Scientist: The target is a Trm112 family protein from Chloroflexota, with this sequence: MSIGPNTQRLLEEDLLRCPACVTDPERRQAEQDPGRLALVHDAWLVCQSPGCGRKYPIRNDIPVLLISEGDRYRDVSVENLGKP

The starting nanobody, numbered sequentially like the target, is: QVQLVESGGGLVRTGGSLRLSCAASGSSVTINVAKWYRQAPGLQREWIATIFRNRLDRYASSVEGRFTGSRENEETVYLYLNNLEPEDTAVYYCEVVDFENSRFYWGQGTQVTVSS

Folding the sequences together gives this model.
Amino acid sequence: MSIGPNTQRLLEEDLLRCPACVTDPERRQAEQDPGRLALVHDAWLVCQSPGCGRKYPIRNDIPVLLISEGDRYRDVSVENLGKP
Amino acid sequence: QVQLVESGGGLVRTGGSLRLSCAASGSSVTINVAKWYRQAPGLQREWIATIFRNRLDRYASSVEGRFTGSRENEETVYLYLNNLEPEDTAVYYCEVVDFENSRFYWGQGTQVTVSS
């Protein structure tokens, strides 16, 4: 199943970032553009910042970009991500 | 009911400045990203700025260095228009993205007119 048009637009326009990484002062000093996200399984946005590990589900064509939600899946490997 | 309202437009002389605002009202809306566009008569709508919550803002080359965005709070962003020229005359629109409520909003636009 592909992502819906709202999420596709957000990704195409490069609007999405990991909210934890963009607010972290150390990452902002160390990286020019921290918190880049990769789409995985057409359902998850996985933070690409080293050491972060946060993953954010897409539910009903809505990226749930909350730090608390990302924290929930921090220790879940990408291959073990289920349905969001 | 949520309302998104642009304001701050008006008539200004060449070289002048304006501050546009993009404000959400109603229930709890969070502006995660605000995009500014403008549309001059007879032309296509043009993206001019993207104001992020926690990233560097981005600007179209036509306005970079002259326009500056800022965030007042979670419900209001501004766009400062400086060194205005007649070609900046347009209706200015704000589009906001609220990830927490899974909503996108457009405003009605605010007219900016720059006289020589």
């Amino acid at each position: 199943m592909s992502i819906g048009p709202n999420t596709q637009r957000l990704l195409e326009e490069d609007l999405l970032r990991c909210p934890a990484c963009v607010t972290d002062p150390e990452r902002r000093q160390a990286e020019q553009d921290p918190g880049r996200l990769a789409l995985v399984h057409d359902a998850w946005l996985v933070c690409q910042s080293p050491g972060c590990g946060r993953k954010y589900p897409i539910r009903n064509d809505i990226p749930v970009l909350l730090i608390s939600e990302g924290d929930r899946y921090r220790d879940v490997s990408v291959e073990n991500l289920g349905k969001p | 009911q949520v309302q998104l309202v642009e304001s701050g437009g008006g008539l200004v002389r060449t070289g002048g400045s304006l501050r546009l605002s993009c404000a959400a009202s109603g229930s709890s809306v969070t502006i995660n990203v605000a995009k500014w566009y403008r549309q001059a008569p007879g032309l296509q709508r043009e993206w001019i700025a993207t104001i992020f919550r926690n990233r560097l803002d981005r600007y179209a080359s036509s306005v970079e260095g002259r326009f500056t965005g800022s965030r007042e709070n979670e419900e209001t962003v501004y766009l400062y228009l400086n060194n205005l020229e007649p070609e900046d005359t347009a209706v200015y629109y704000c589009e906001v993205v609220d990830f927490e409520n899974s909503r996108f909003y457009w405003g009605q636009g605010t007219q900016v007119t720059v006289s020589s």

Colleague: All the structures and effects here are computed, with each design assessed at its predicted interface rather than measured.

Scientist: The first variant puts alanine in place of Ser102, a CDR3 residue that rests against the target's Ile62. What happens?

Colleague: It is predicted to strengthen binding, so it becomes the baseline. Ala102 keeps the Ile62 contact, while the binder's Phe99 gains the target's Leu15 and Phe104 gains its Arg9. A methyl group probably suits the nonpolar isoleucine better than a hydroxyl does.

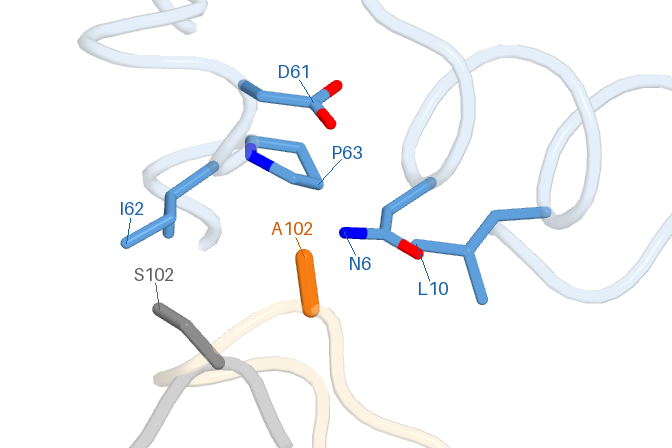
Ser102 to alanine near the target's Ile62, with the old side chain gray, the new one orange and target residues blue. Dashes in these pictures mark polar contacts in a single prediction; the text goes by what most predictions agree on, which may be fewer bonds.

Scientist: In CDR2, Asn54 touches the target's Val22, and its backbone hydrogen-bonds to the target's Arg28. What about glycine in its place?

Colleague: Predicted affinity is lower, and the binder has no reliable placement. Glycine offers no side chain to Val22 and may also loosen the loop.

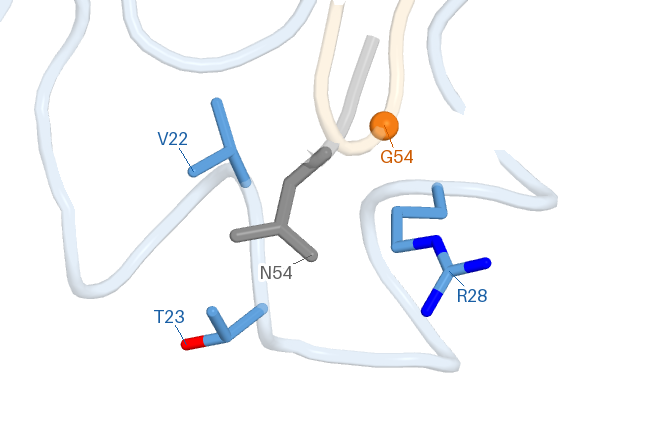
Asn54 to glycine, with the target's Val22, Thr23 and Arg28.

Scientist: Phe99 in CDR3 lies against the target's Leu10, Leu15 and Leu16. Suppose tyrosine takes its place?

Colleague: That brings a large predicted loss, with no dependable pose. The only addition is a hydroxyl, which may be costly to bury among leucine side chains that cannot hydrogen-bond to it.

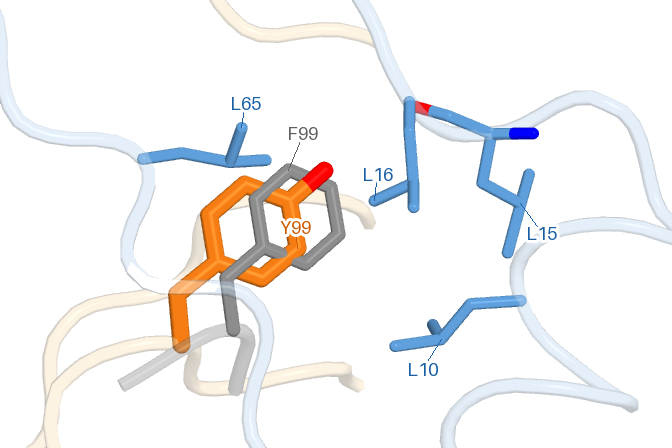
Phe99 to tyrosine, overlaid on the baseline pose beside the target's Leu10, Leu15 and Leu16.

Scientist: Now take leucine in place of Phe52, lysine in place of Glu100 and tryptophan in place of Arg103. Phe52, in CDR2, contacts the target's Leu15. In CDR3, Glu100 grazes its Ile62 and Arg103 has no regular partner.

Colleague: The modelled interaction gets much weaker, and the docking is uncertain. A smaller side chain at Leu15, a reversed charge or the bulky new ring could each contribute, and this variant cannot separate them.

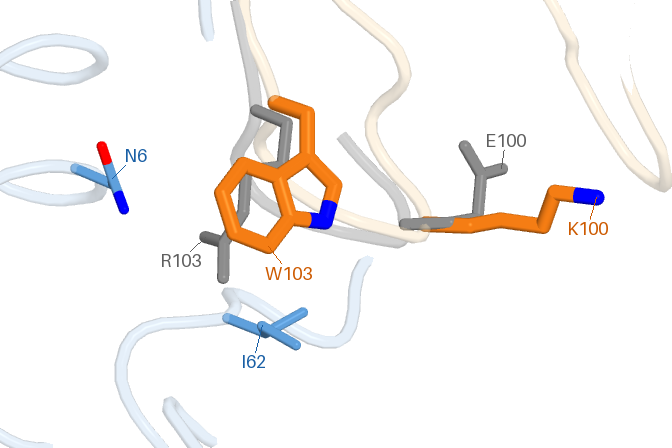
Glu100 to lysine and Arg103 to tryptophan, overlaid on the baseline pose near the target's Asn6 and Ile62.

Scientist: What does lysine in place of Phe104 do? That CDR3 ring sits against Asn6, Arg9 and Leu10 on a target helix.

Colleague: Predicted binding is sharply reduced, and no convincing complex emerges. Lysine likely covers Leu10 less well than the ring, while bringing a positive charge close to Arg9.

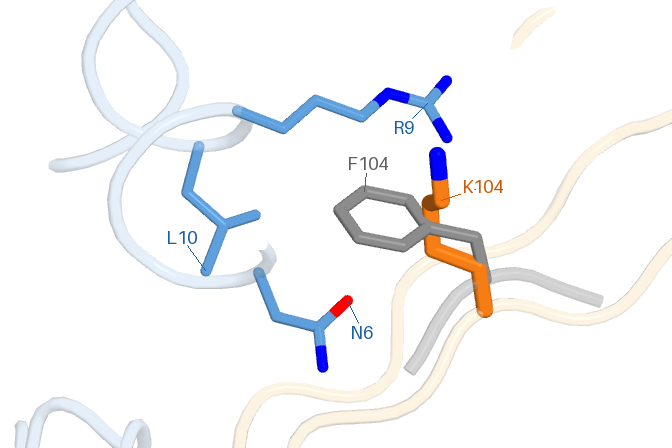
Phe104 to lysine, overlaid on the baseline pose with the target's Asn6, Arg9 and Leu10.

Scientist: Next come arginine in place of Lys35, threonine in place of Val97 and proline in place of Phe99. Lys35, in CDR1, forms a salt bridge with the target's Glu13, near its Arg9. Val97 in CDR3 brushes the target's Leu10 and Leu15, and Phe99 covers those and Leu16.

Colleague: Together they are predicted to weaken binding greatly, leaving the pose unresolved. Arginine keeps the charge, but threonine adds polarity beside the leucines, and proline removes the aromatic ring and constrains the backbone. No single mutation can be assigned the loss.

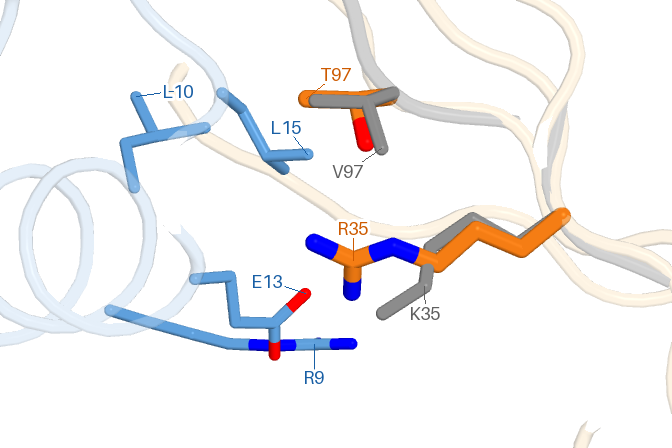
Lys35 to arginine and Val97 to threonine, overlaid on the baseline pose near the target's Arg9, Leu10, Glu13 and Leu15.

Scientist: And isoleucine in place of Phe99, with glutamine in place of both Ala102 and Phe104? The old residues meet the target's leucine cluster, its Ile62 and its helix around Leu10, respectively.

Colleague: Predicted affinity is far lower, without a trustworthy pose. Putting polar amides at two largely nonpolar contacts is a plausible cause. Whether isoleucine alone could stand in for Phe99 remains open.

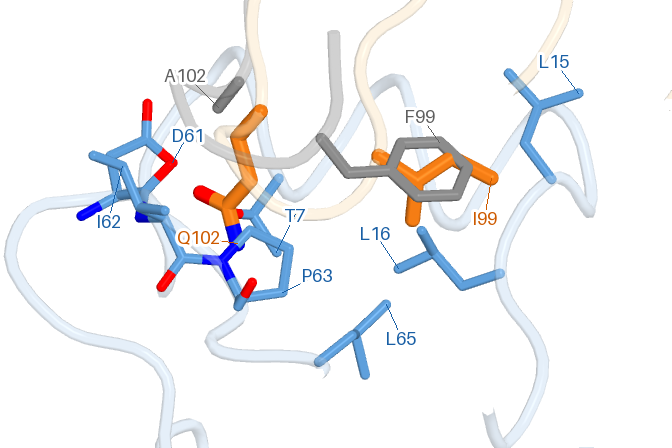
Phe99 to isoleucine and Ala102 to glutamine, overlaid on the baseline pose with the target's Leu15, Leu16, Ile62 and Leu65.

Scientist: How does arginine in place of Phe99 fare, facing the target's Leu10, Leu15 and Leu16?

Colleague: It gives a predicted loss, though a smaller one than tyrosine, and the placement is again doubtful. Both bring a polar group to a greasy patch. Arginine's flexibility might let its tip escape toward water, but that is speculation.

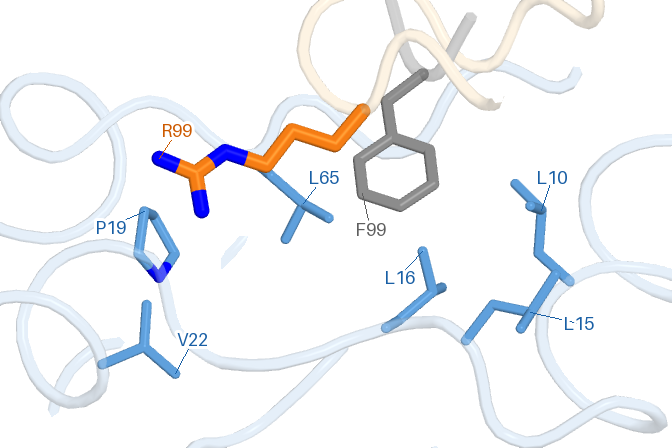
Phe99 to arginine, with the target's Leu10, Leu15, Leu16 and Leu65.

Scientist: Back at Asn54, with its contacts to the target's Val22 and Arg28, what if serine takes its place?

Colleague: The modelled interaction gets weaker. Ser54 makes no lasting contact and the binder shifts. Its Arg53 reaches Val22, and Val97 and Phe104 reach the target's Ile62, but Arg55 loses its hold on the target's Asp14 backbone and Arg17. Like glycine, serine may be too small to seat this loop.

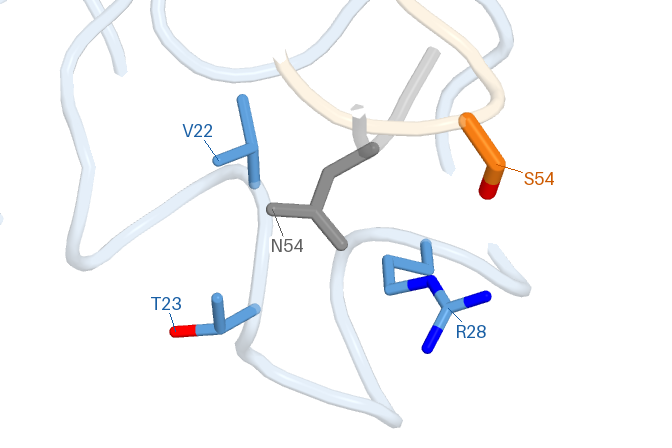
Asn54 to serine, with the target's Val22, Thr23 and Arg28.

Scientist: Glu95 in CDR3 makes a salt bridge with the target's Arg9. What comes of tyrosine in its place?

Colleague: A steep drop in predicted affinity, with no well-defined pose. Tyrosine cannot supply the negative charge. That charge may matter all the more because the binder's positive Lys35 is also close to Arg9.

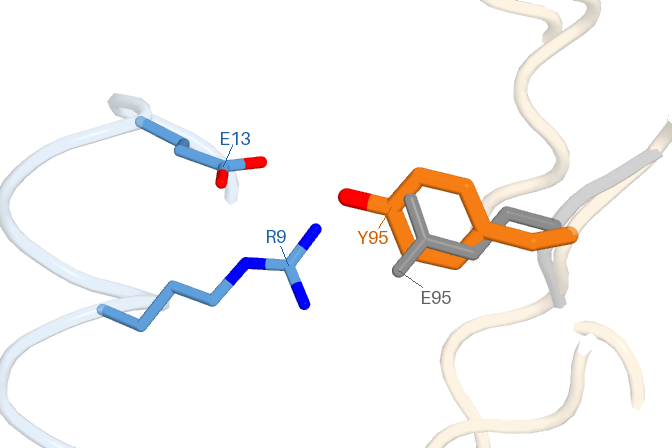
Glu95 to tyrosine, overlaid on the baseline pose beside the target's Arg9 and Glu13.

Scientist: Consider asparagine in place of Phe52, lysine in place of Arg55 and alanine in place of Asn101. Phe52 touches the target's Leu15, and Asn101 in CDR3 skims its Ile62. Arg55, in CDR2, hydrogen-bonds to the target's Asp14 backbone, lies along Arg17 and forms a salt bridge with Asp33.

Colleague: Predicted binding is reduced. In a shifted pose, Asn52 hydrogen-bonds to the Leu15 backbone, but Lys55 and Ala101 find no stable partners. Phe99 loses Leu15, while Val97 and Phe104 pick up Ile62. Lysine may not reproduce arginine's spread of interactions, though the other mutations cloud that reading.

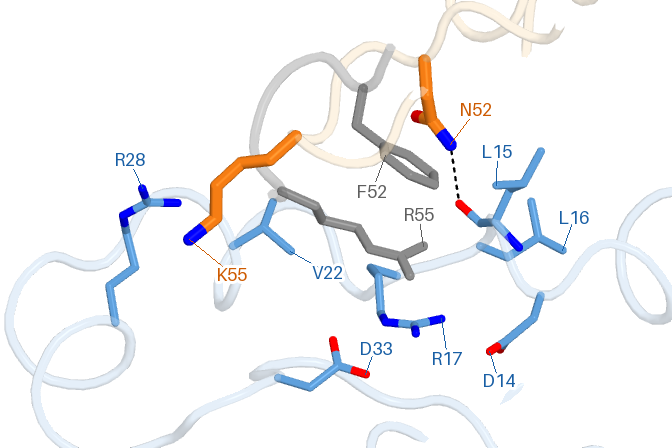
Arg55 to lysine and Phe52 to asparagine, with the target's Asp14, Leu15, Arg17 and Asp33.

Scientist: What about leucine in place of Arg53, tryptophan in place of Asn54 and isoleucine in place of Asp98? Asn54 meets the target's Val22 and Arg28. Neither Arg53 in CDR2 nor Asp98 in CDR3 has a consistent contact.

Colleague: This is a large predicted gain, and all three mutations join the baseline. Trp54 spreads over the target's Leu15, Arg17 and Val22, Leu53 lightly touches Arg28, and Ile98 stays unengaged. Val97 settles on the target's Leu10, and Phe99 adds contact with Arg17 and a backbone-to-backbone hydrogen bond with the target's Leu65. Arg55 gives up its Asp14 backbone bond and its packing with Arg17. The broad tryptophan ring is an appealing explanation, but removing a positive charge near Arg28 or reshaping CDR3 could also help.

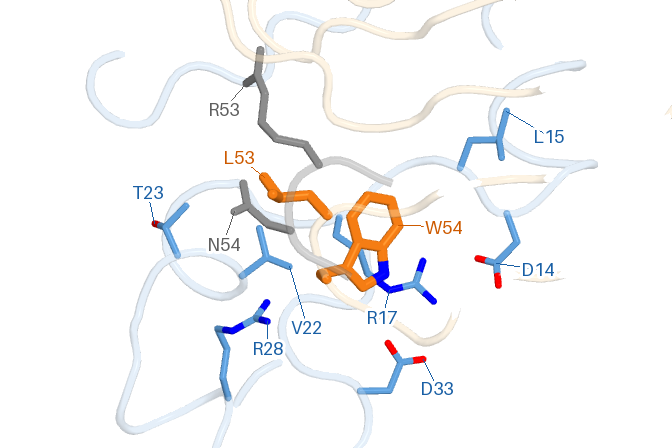
Asn54 to tryptophan and Arg53 to leucine, with the target's Leu15, Arg17, Val22 and Arg28.

Scientist: Ser28 in CDR1 has no persistent contact with the target. Does isoleucine in its place change anything?

Colleague: Predicted binding is essentially unchanged, so the baseline keeps serine. Ile28 does not engage the target either, and its extra nonpolar surface presumably has nothing to cover.

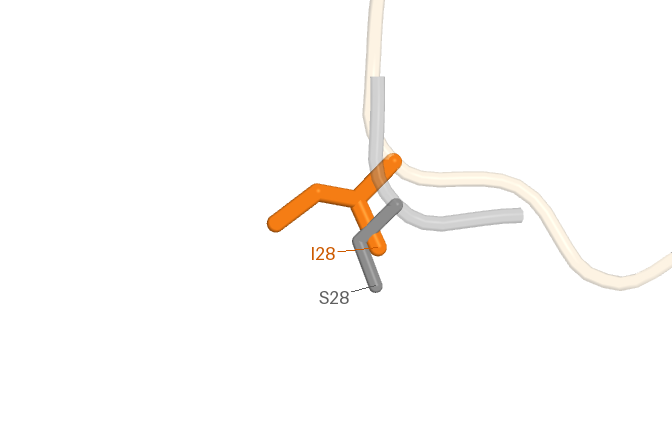
Ser28 to isoleucine, with no target residue near enough to draw.

Scientist: Asn32, also in CDR1, likewise lacks a steady partner. What about aspartate in its place?

Colleague: Predicted affinity is higher, and Asp32 is carried forward. It makes no regular contact itself, but the pose moves. Trp54 trades the target's Leu15 and Arg17 for Thr23 and a backbone hydrogen bond to Arg28. Arg55 loses a salt bridge with the target's Asp14 and regains the hydrogen bond to its backbone. The effect seems indirect, and the contacts do not establish its cause.

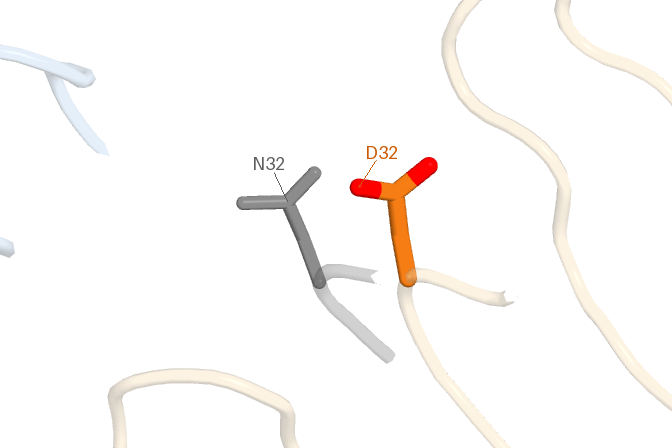
Asn32 to aspartate, with no target residue within drawing range.

Scientist: Phe52 now only skims the target's Leu15. How does arginine do in its place?

Colleague: The modelled interaction gets far weaker. Arg52 just reaches the target's Asp14. Trp54 loses Thr23 and its Arg28 bond while picking up Arg17, and Arg55 loses the Asp14 backbone bond. New contacts from the binder's Leu56 to the target's Asp33 and from Val97 to Leu10 do not compensate. Phe52 may help position CDR2, or a charge may be unwelcome beside Leu15.

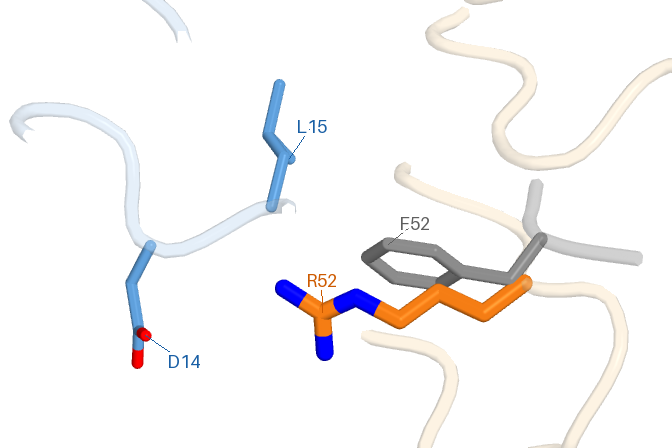
Phe52 to arginine, with the target's Asp14 and Leu15.

Scientist: Take glycine in place of both Arg55 and Phe99, plus leucine in place of Phe104. On the target, Arg55 engages Asp14, Arg17, Val22 and Asp33. Phe99 covers the leucine cluster, and Phe104 meets Arg9, Leu10 and Leu15.

Colleague: Predicted binding falls heavily. Neither glycine holds a contact, and Leu104 keeps only Arg9 and Leu10. The binder shifts, gaining contacts through Lys35, Tyr37 and Leu56, but Trp54 leaves Thr23 and Ala102 leaves Ile62. Stripping away large side chains probably accounts for much of this, so leucine cannot be judged separately.

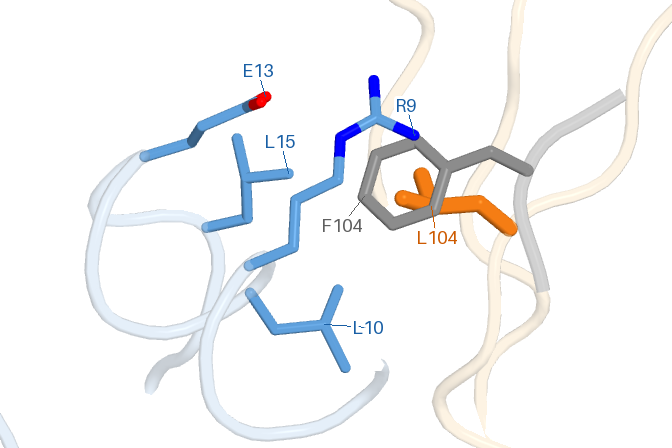
Phe104 to leucine, with the target's Arg9, Leu10, Glu13 and Leu15.

Scientist: Trp54 rests on the target's Val22 and Thr23, with its backbone bonded to Arg28. What if glycine alone takes its place?

Colleague: That is predicted to weaken binding severely. Gly54 makes only glancing contact with Val22 and Arg28. This single mutation supports a real role for the ring in the model, and fits the earlier pattern of small residues doing poorly here.

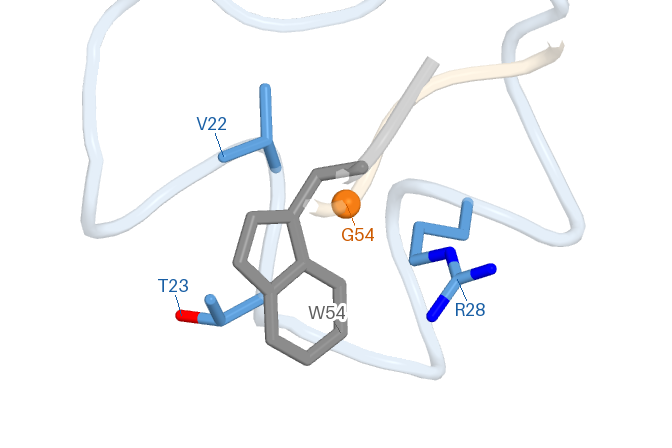
Trp54 to glycine, with the target's Val22, Thr23 and Arg28.

Scientist: And glycine in place of Trp54 together with aspartate in place of Ile98 and serine in place of Ala102? Trp54 has those same partners, Ile98 has none, and Ala102 touches the target's Ile62.

Colleague: Predicted affinity is again much lower. Gly54 and Asp98 are unengaged, while Ser102 touches the target's Asn60 and Ile62. In the altered pose, the binder's Thr50 and Phe52 take up Leu15 as its Val33 lets go, and Arg55 loses the Asp14 backbone bond. Losing tryptophan already causes a large drop alone, so this says little about the two reversions.

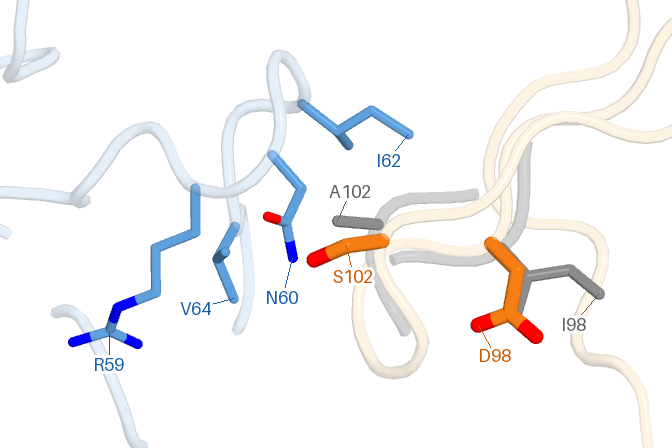
Ala102 to serine and Ile98 to aspartate, with the baseline overlaid on the variant's pose near the target's Asn60 and Ile62.

Scientist: What happens with threonine in place of Glu95, the salt-bridge partner of the target's Arg9?

Colleague: The predicted loss is large. Thr95 has no stable contact, and the binder moves. Trp54 loses Thr23 and its Arg28 bond, and Arg55 loses the Asp14 backbone bond, despite new contacts with the target's Leu10, Arg17 and Leu65. Small threonine and bulky tyrosine both do badly, which points to the missing charge.

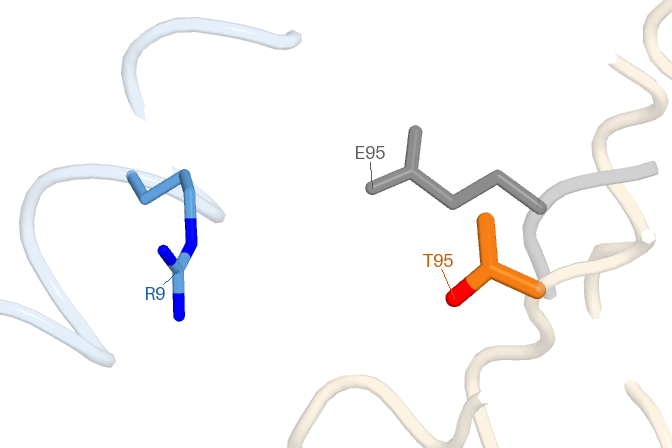
Glu95 to threonine, with the target's Arg9.

Scientist: Which design comes out best overall?

Colleague: The one combining Asp32, Leu53, Trp54, Ile98 and Ala102. Its predicted binding is far stronger than the starting nanobody's, and its interface is modelled with confidence. Its sequence is: QVQLVESGGGLVRTGGSLRLSCAASGSSVTIDVAKWYRQAPGLQREWIATIFLWRLDRYASSVEGRFTGSRENEETVYLYLNNLEPEDTAVYYCEVVIFENARFYWGQGTQVTVSS

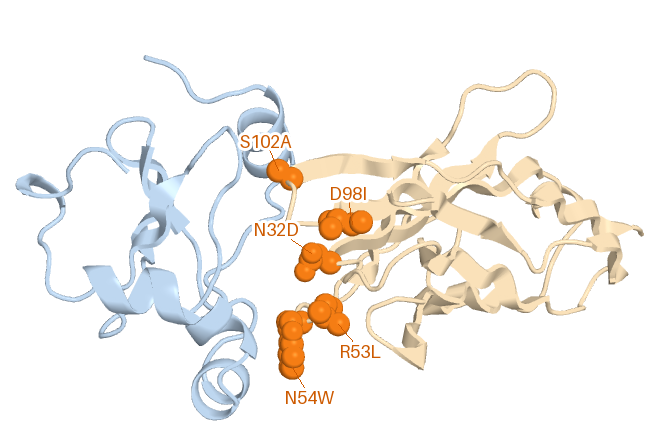
The whole final complex, with the target pale blue, the binder pale orange and side chains that differ from the start as orange spheres.

Scientist: So what does this target want from a binder?

Colleague: The predictions favor nonpolar cover for the target's Leu10, Leu15 and Leu16, led by the binder's Phe99 and Phe104 and supported by Val33 and Val97. They also favor a large ring at position 54 against the target's Val22 and Thr23, and a small nonpolar residue at 102 against its Ile62. Phe52 is worth keeping despite its light contact, and Asp32 appears to help indirectly.

Among the charges, the clearest preference is for Glu95 opposite the target's Arg9. The model also pairs the binder's Lys35 with Glu13, Arg55 with Asp33 and Arg58 with Asp14, though none is tested alone. The predictions argue against polar or charged groups at 99, positive charge at 52 or 104, tiny residues at 54, and losing the acid at 95.